# A minibinder for a Pseudomonas nucleotidyltransferase family protein

The target is a nucleotidyltransferase family protein from Pseudomonas, possibly a single domain of it. The binder is a helical protein of 63 residues.

Target sequence: MTAPPRNAAEIIDLLARDPERMHLLRTVLEHGPAGAWIGAGFVRNAVWDALHGYATATPLADVDVLYFDPQQLDAAPDLAWEERLTRVCPHVPWSVRNQARMHLRNGDAAYADVAAALCHWPEVCTAVAVRLSGEQLELLAPLGV

Starting binder: SLEEAKRIFRRISDKYFAGRIEKEEFAKEIKELFKEYKLDESFINLFPNLPPILEKLGIKLEF

Modelled complex:
Amino acid sequence: MTAPPRNAAEIIDLLARDPERMHLLRTVLEHGPAGAWIGAGFVRNAVWDALHGYATATPLADVDVLYFDPQQLDAAPDLAWEERLTRVCPHVPWSVRNQARMHLRNGDAAYADVAAALCHWPEVCTAVAVRLSGEQLELLAPLGV
Amino acid sequence: SLEEAKRIFRRISDKYFAGRIEKEEFAKEIKELFKEYKLDESFINLFPNLPPILEKLGIKLEF
């Protein structure tokens, strides 16, 4: 019986051993916005499956690509990034959203980065993201894990 | 069940906070979830950041 992850390092190990998730992370590194993260259900569902000992992974409904560009708050670039990622990897439900504009709709002061945006999400296990930098996985969990 | 309701809420929350849907659709989906599963204030309190979020967005839930 594999023990569920208890900290950031164990979550990273869990993700690193998942070839489907690693492929998506590499796709975003190579074809997505600079410095982008994959967040929300991508990490949460991997952890959830490990906690419940599922033999078969929970299917991913959406792949949420999060980036931060405070110099371009219009939504049109997001659509262009979605189209590029879909062209490269067409059977994945890509969603690309610039987190630098989310404070306007949330009624918050402007965020400094993706981490600040995640701090305003409703739950710790949802407010997480991961990205690939070279060969290294980086976990962002500003509310903890 | 309660666990199913949590799973659906998290999916709705992902959509809004990641930026896929706007406030009006978020409010609609949350209200439908609460009605379908007969949820009340105790469900809101399971999510520590949710009460101030609902206040800031002006979303009112009926019980």
């Amino acid at each position: 019986m594999t023990a569920p992850p208890r900290n950031a390092a164990e979550i990273i190990d869990l993700l690193a051993r998942d070839p489907e998730r690693m492929h998506l992370l590499r796709t975003v590194l190579e074809h997505g916005p600079a410095g982008a993260w994959i967040g929300a259900g991508f990490v949460r569902n991997a952890v959830w499956d490990a906690l419940h000992g599922y033999a078969t992974a929970t299917p991913l409904a959406d792949v949420d690509v999060l980036y931060f560009d405070p110099q371009q708050l219009d939504a049109a670039p997001d659509l262009a990034w979605e189209e590029r990622l879909t062209r490269v990897c067409p059977h994945v439900p890509w969603s690309v959203r610039n987190q630098a504009r989310m404070h306007l709709r949330n009624g918050d002061a402007a965020y400094a980065d993706v981490a600040a945006a995640l701090c305003h999400w409703p739950e710790v296990c949802t407010a997480v993201a991961v990205r690939l930098s070279g060969e290294q996985l980086e976990l962002l969990a500003p509310l903890g894990v | 069940s309660l666990e199913e309701a949590k799973r659906i809420f998290r999916r709705i929350s992902d959509k809004y906070f990641a930026g896929r849907i706007e406030k009006e659709e978020f409010a609609k989906e949350i209200k439908e979830l609460f009605k379908e599963y007969k949820l009340d204030e105790s469900f809101i309190n399971l999510f520590p950041n949710l009460p101030p979020i609902l206040e800031k967005l002006g979303i009112k839930l009926e019980f």

The target's site includes an acidic patch (Asp62, Asp64), a basic patch (Arg97, Arg101, Arg105) and a loop carrying Trp121, Pro122 and Glu123. Every structure and statement about binding here is a prediction from a modeled interface, not a measurement.

Each variant is made from the best design so far and compared with it. All changes are to the binder.

## Helix 1 and the adjoining loop

Problem: What does A18T, at the end of helix 1, do?

Solution: Predicted binding is stronger. The binder's Ala18 packs against the target's Asp64 and hydrogen bonds through its backbone to Gln99. Threonine keeps both contacts and also reaches the target's Leu66 and Trp121, although binder Asp14 loses touch with target Ala40. The branched side chain probably fills space that alanine leaves open. A18T is carried forward.

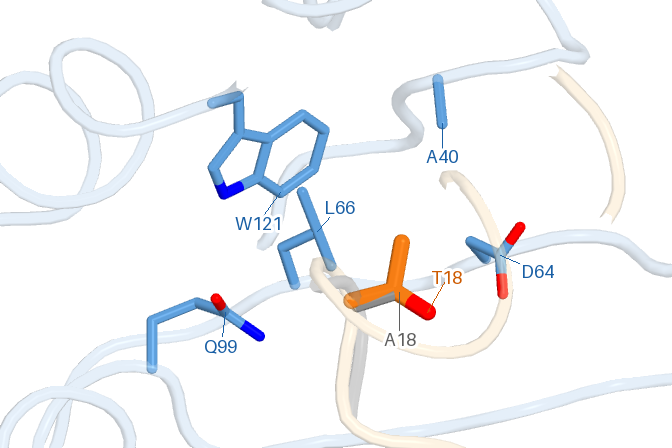
A18T near the target's Asp64, Leu66, Gln99 and Trp121, with the old side chain gray, the new one orange and target residues blue. The close-ups each come from a single predicted structure, whose polar contacts are dashed; some don't hold up in repeat predictions, and the text doesn't count them.

Problem: How do S13D in helix 1 and F47E in the loop before helix 4 fare together?

Solution: The variant is far less likely to bind, by the model, and has no reliable pose. The binder's Ser13 only grazes the target's Pro122, and its Phe47 rests against target Glu123. Two new carboxylates near that glutamate could be repelled, but their effects cannot be separated.

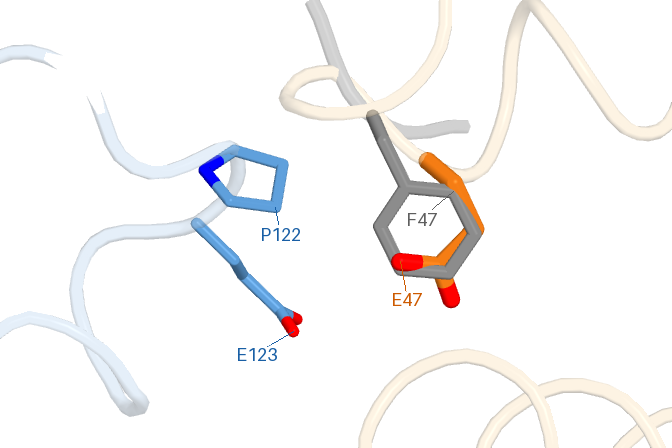
F47E near the target's Pro122 and Glu123, with the variant laid onto the earlier design's pose.

Problem: What follows from G19D, in the loop just after helix 1?

Solution: Predicted binding is about the same. Aspartate keeps glycine's backbone hydrogen bond to the target's Arg97, forms salt bridges with Arg97, Arg101 and Arg105, and packs against Met102 and two of those arginines. Meanwhile, binder Thr18 loses its contacts with target Leu66 and Gln99, which may offset the well-matched charge. The change is not kept.

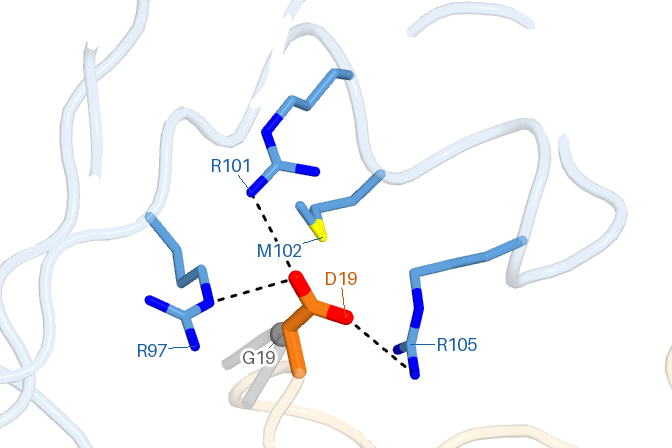
G19D beside the target's Arg97, Arg101, Met102 and Arg105.

Problem: What about R20K, one position along the same loop?

Solution: It is expected to reduce affinity sharply. Like arginine, lysine forms salt bridges with the target's Asp62 and Asp64, but it no longer packs against Ser95. The backbone bond from binder Thr18 to target Gln99 also disappears. These modest losses do not readily explain so large a drop.

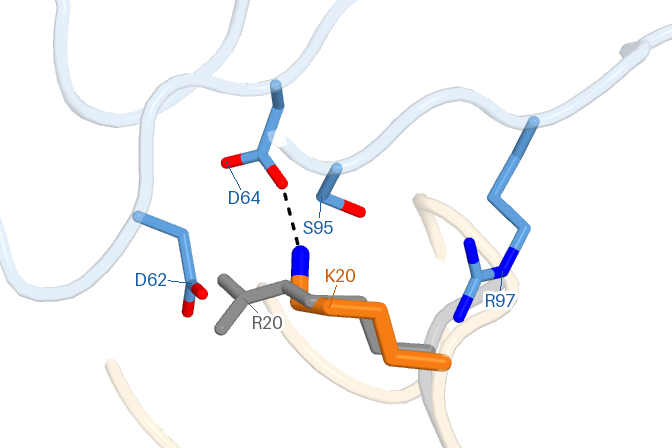
R20K among the target's Asp62, Asp64, Ser95 and Arg97.

Problem: How does the binder respond to T18S, E22Q and K56E, spread over helix 1, the following loop and helix 4?

Solution: The set is computed to be highly unfavorable, and no dependable pose emerges. Serine lacks the methyl group of the binder's Thr18, glutamine lacks the charge that pairs Glu22 with target Arg105, and K56E puts an acid where lysine pairs with target Asp108. Any of these could contribute.

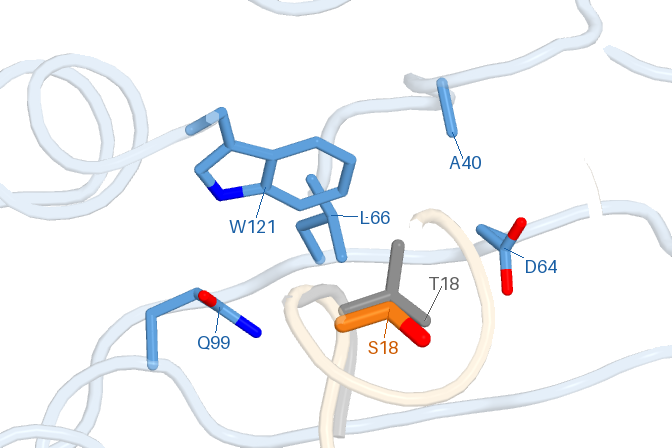
T18S near the target's Asp64, Leu66, Gln99 and Trp121.

## Contacts around the target's Arg105 and Pro122

Problem: What happens with I21V, in the loop after helix 1, and I53L, in helix 4?

Solution: Predicted binding is weaker. Valine preserves the backbone hydrogen bond to the target's Arg105. Leucine packs against target Asn106 instead of Pro122, and binder Asn49 also leaves that proline, while binder Phe47 moves onto it. The rearranged packing may fit less well, though neither change is tested alone.

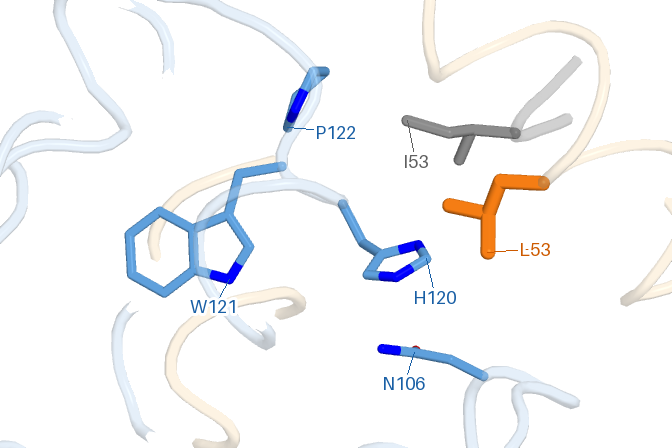
I53L near the target's Asn106, His120, Trp121 and Pro122.

Problem: What is the effect of Y16W in helix 1 with N49R in the loop before helix 4?

Solution: The pair is computed to be unfavorable. Tryptophan keeps most of tyrosine's contacts but loses the side-chain hydrogen bond to the backbone of the target's Arg105. Arginine stays on target Pro122 and adds bonds to the backbones of Cys119 and Trp121. The lost bond may matter more than the new ones, or either larger side chain may fit poorly.

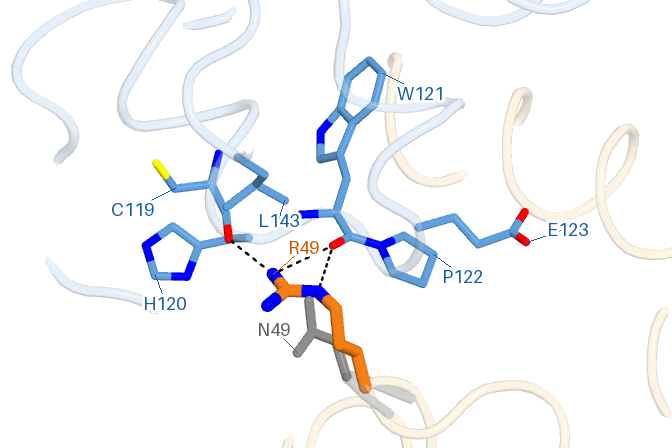
N49R beside the target's Cys119, Trp121, Pro122 and Leu143.

Problem: How does F17W, in helix 1, fare?

Solution: This variant is less likely to bind, by the model. Both rings pack against the target's Trp121 and Pro122, but the binder's backbone hydrogen bond to Trp121 is lost. The larger indole brings no new partner and may nudge the helix out of place.

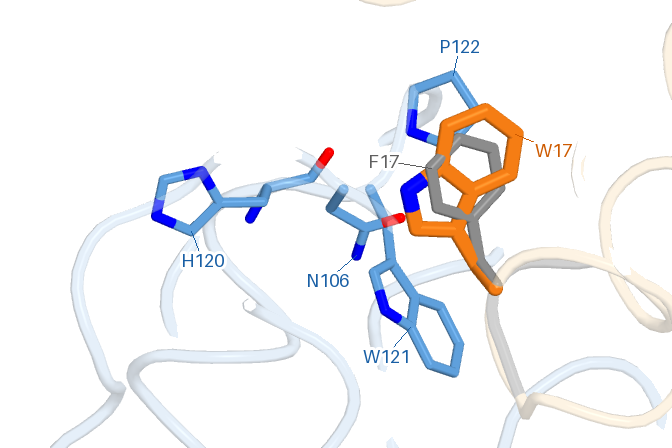
F17W near the target's Asn106, Trp121 and Pro122.

Problem: What does Y16K do at the preceding position?

Solution: The change is expected to reduce affinity. Lysine still hydrogen bonds to the target's Asn106 and the backbone of Arg105. However, it loses tyrosine's packing on Arg105, and the binder's backbone bonds to that arginine from positions 16 and 21 give way to one from Gly19. A flexible cation probably suits an arginine neighbor less well than a flat ring does.

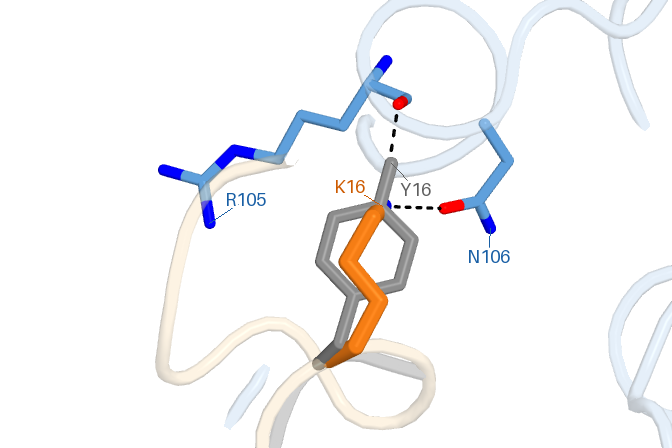
Y16K beside the target's Arg105 and Asn106.

Problem: What comes of combining Y16Q and F17L in helix 1 with I21M in the adjoining loop?

Solution: Predicted binding is much weaker, and the model cannot place the binder with confidence. The variant removes the ring that lies against the target's Arg105 and the ring against Trp121 and Pro122. It also alters binder Ile21, whose backbone bonds to target Arg105. Losing both rings is a plausible cause, though no single change is isolated.

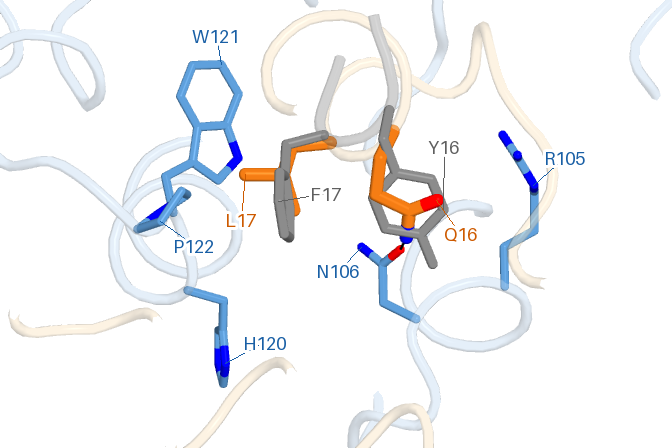
F17L and Y16Q near the target's Arg105, Asn106, Trp121 and Pro122.

Problem: And F17I on its own?

Solution: It is computed to be strongly unfavorable, leaving no trustworthy pose. Isoleucine is hydrophobic, but it branches close to the backbone and has no flat face to offer the target's Trp121 and Pro122. Together with F17W, this suggests that the site is selective for phenylalanine's size and shape.

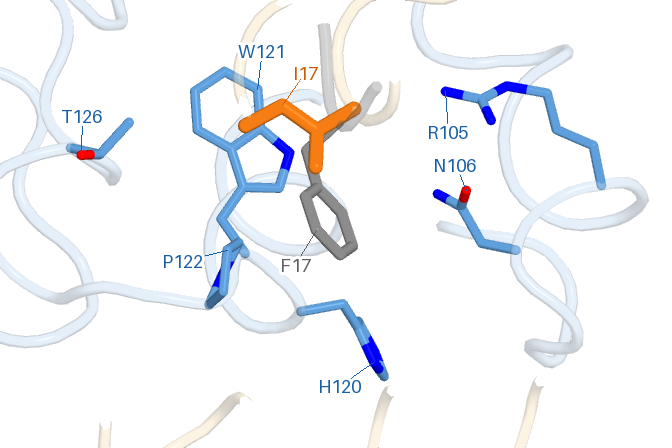
F17I near the target's Asn106, Trp121, Pro122 and Thr126.

## The charged patches and their neighbors

Problem: How do R10Y in helix 1 and E22I in the loop after it affect the design?

Solution: Together they are expected to reduce affinity. Tyrosine keeps arginine's packing on the target's Arg44 and Glu123 and adds Trp48 and Cys125, but gives up the salt bridge with Glu123. Isoleucine makes only faint contact with target Arg105, glutamate's salt-bridge partner. The extra packing, and a new hydrogen bond from binder Arg7 to target Tyr54, apparently do not make up for the lost charge pairs.

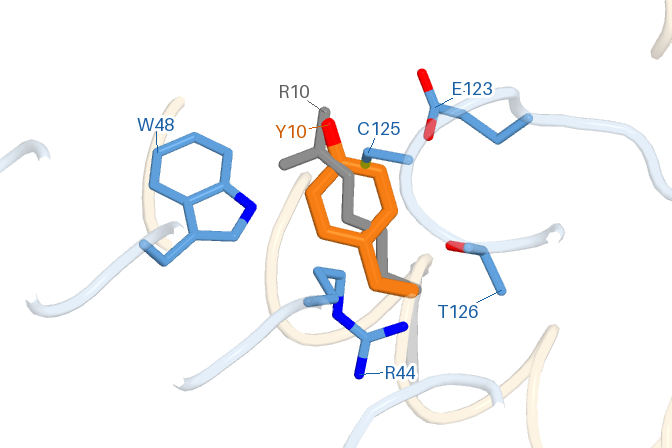
R10Y among the target's Arg44, Trp48, Glu123 and Cys125.

Problem: What happens when the loop changes G19D and R20K are made together?

Solution: The variant is more likely to bind, by the model. The binder's Asp19 again pairs with the target's Arg97, Arg101 and Arg105. Its Lys20 packs on target Asp62, forms a salt bridge with Asp64 and now hydrogen bonds to Ser95. Since G19D alone is neutral and R20K alone lowers predicted binding sharply, the changes depend on each other. Perhaps aspartate sets the loop in a position that suits lysine. Both are carried forward alongside A18T.

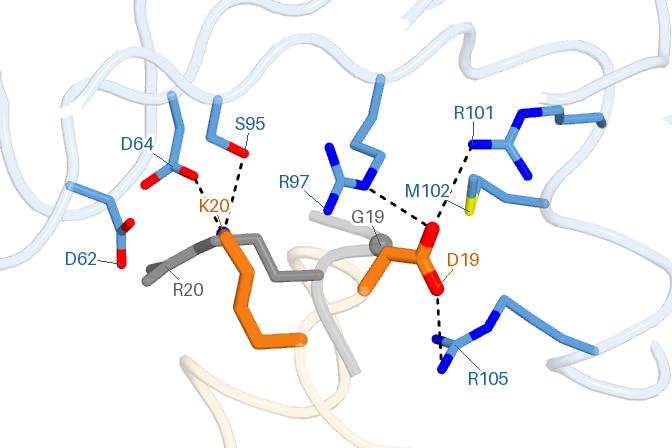
R20K and G19D with the target's Asp62, Asp64, Ser95, Arg97, Arg101 and Arg105.

Problem: What is the result of S13F with F17W, a turn apart in helix 1?

Solution: Predicted binding is far weaker, with no convincing pose. The binder's small Ser13 sits at the edge of the target's Pro122, and its Phe17 packs against that proline and Trp121. Enlarging both may crowd the surface. F17W is also computed to be unfavorable alone, though in an earlier design.

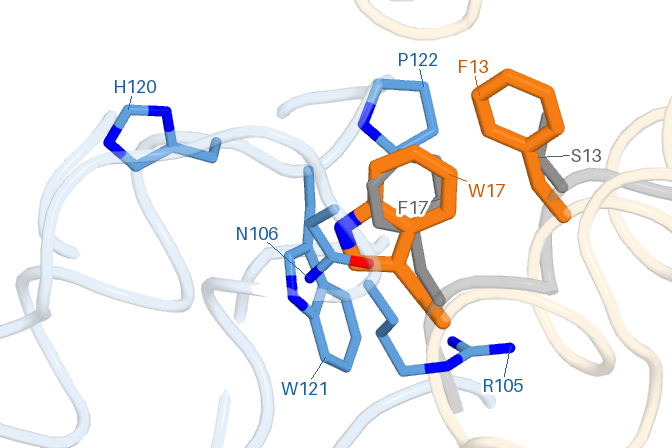
F17W and S13F near the target's Asn106, Trp121 and Pro122.

Problem: What about Y16F in helix 1 with K20R, which restores arginine to the loop?

Solution: The combination is computed to be unfavorable. Phenylalanine still packs on the target's Arg105 but, lacking a hydroxyl, makes no side-chain bonds to Asn106 or the Arg105 backbone. Arginine gains a salt bridge with target Asp62 and loses the bond to Ser95. K20R alone would recreate the G19D variant, which falls short of the best design so far, so the cost of the missing hydroxyl is uncertain.

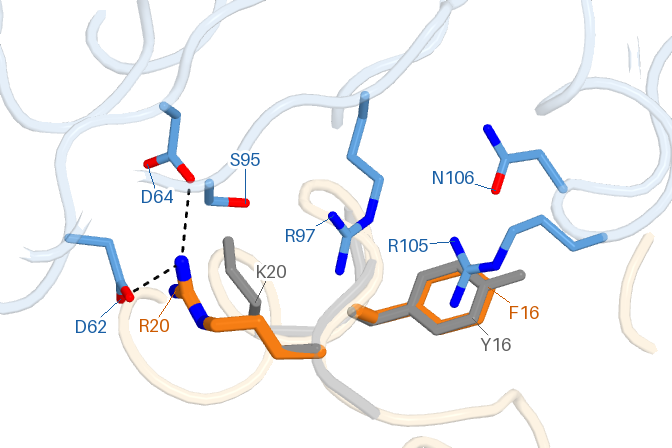
K20R and Y16F near the target's Asp62, Asp64, Ser95, Arg105 and Asn106.

## The target's Cys119 to Glu123 stretch

Problem: How does the design fare with F17Y in helix 1 and N49L in the loop before helix 4?

Solution: It is less likely to bind, by the model. Tyrosine retains the packing on the target's Trp121 and Pro122 and adds Asn106. Leucine touches Pro122 but cannot make asparagine's hydrogen bonds to the backbones of target Cys119 and Trp121. Binder Phe9 and Thr18 also lose their packing on target Pro122 and Trp121, respectively. Either change could be responsible.

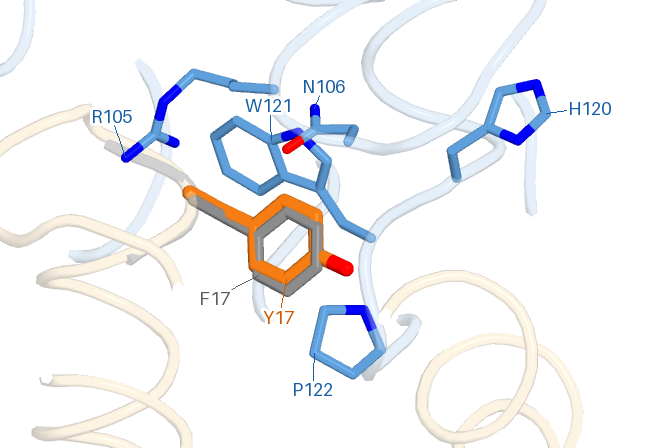
F17Y near the target's Arg105, Asn106, Trp121 and Pro122.

Problem: What do R10H and F17L in helix 1 do together with I53M in helix 4?

Solution: They are expected to reduce affinity greatly, and the pose becomes unreliable. Histidine is shorter than arginine and mostly uncharged, making it a poor partner for the target's Glu123. The other changes replace two side chains that pack on target Pro122. Disturbing several supports at once may be the cause.

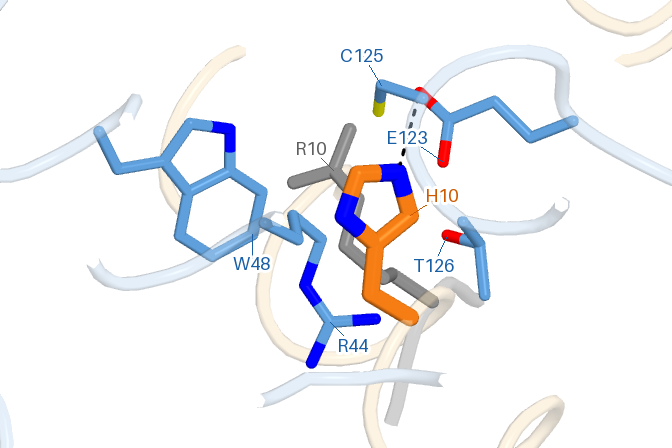
R10H among the target's Arg44, Trp48, Glu123 and Cys125.

Problem: What follows from E41K in helix 3 with F47Y and P48H in the loop before helix 4?

Solution: Predicted binding is stronger. Position 41 has no lasting target contact before or after, and the ring at 47 shifts from the target's Glu123 to Pro122. Where proline makes no lasting contact, the binder's His48 packs on target Pro122 and Leu143, hydrogen bonds to the Cys119 backbone and forms a backbone-to-backbone bond with Pro122. Binder Asn49 gives up its bonds to target Cys119 and Trp121. Histidine may fasten this loop more effectively, but the credit belongs to the set, and all three changes are kept.

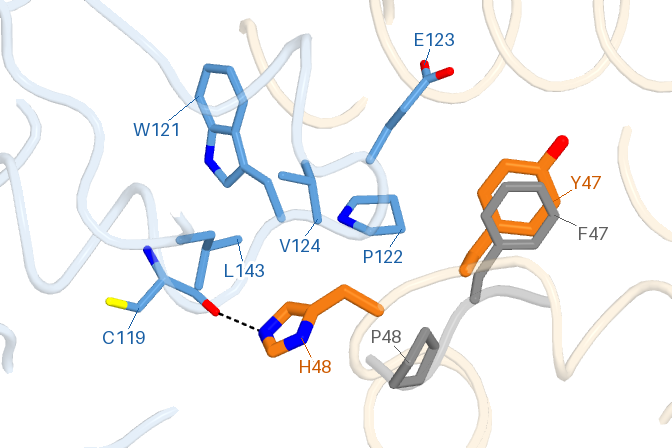
P48H and F47Y beside the target's Cys119, Pro122, Glu123 and Leu143.

## What this target wants from a binder

The best design overall carries A18T, G19D, R20K, E41K, F47Y and P48H. Its modeled interface is confident, and its predicted binding is much stronger than that of the starting design.

Final binder: SLEEAKRIFRRISDKYFTDKIEKEEFAKEIKELFKEYKLDKSFINLYHNLPPILEKLGIKLEF

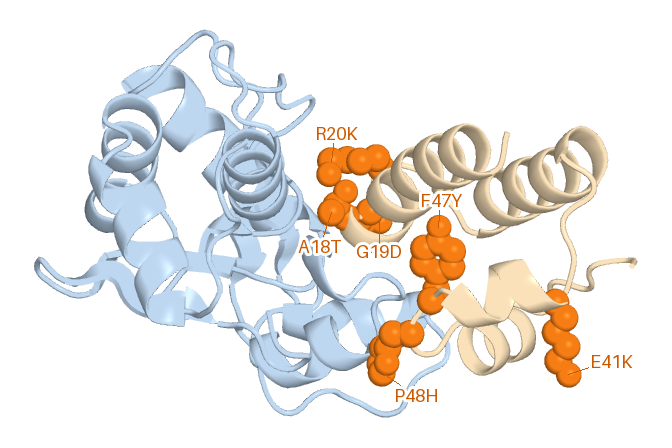
The whole final complex, with the target pale blue, the binder pale orange and side chains that differ from the start as orange spheres.

The predictions favor an interface centered on the end of the binder's helix 1 and the following loop. Tyr16 offers a ring and a hydroxyl to the target's Arg105 and Asn106, Phe17 lays a ring against target Trp121 and Pro122, and Thr18 adds a small branched side chain beside target Asp64. Binder Asp19 and Lys20 are favored as a pair, facing the basic and acidic patches respectively.

Around this center, the favored design keeps opposite charges matched: binder Arg10 with target Glu123, Asp14 with Arg44, Glu22 with Arg105, and Lys56 with Asp108. The binder's Phe9, Tyr47, His48 and Ile53 surround the target's Pro122, with His48 also bonding to the target backbone.

The predictions argue against replacing the binder's Tyr16 or Phe17, and against lysine at 20 without aspartate at 19. More tentatively, since these are tested only in combinations, they disfavor bulk or negative charge at position 13, an acid at 47 and the removal of the outer salt bridges.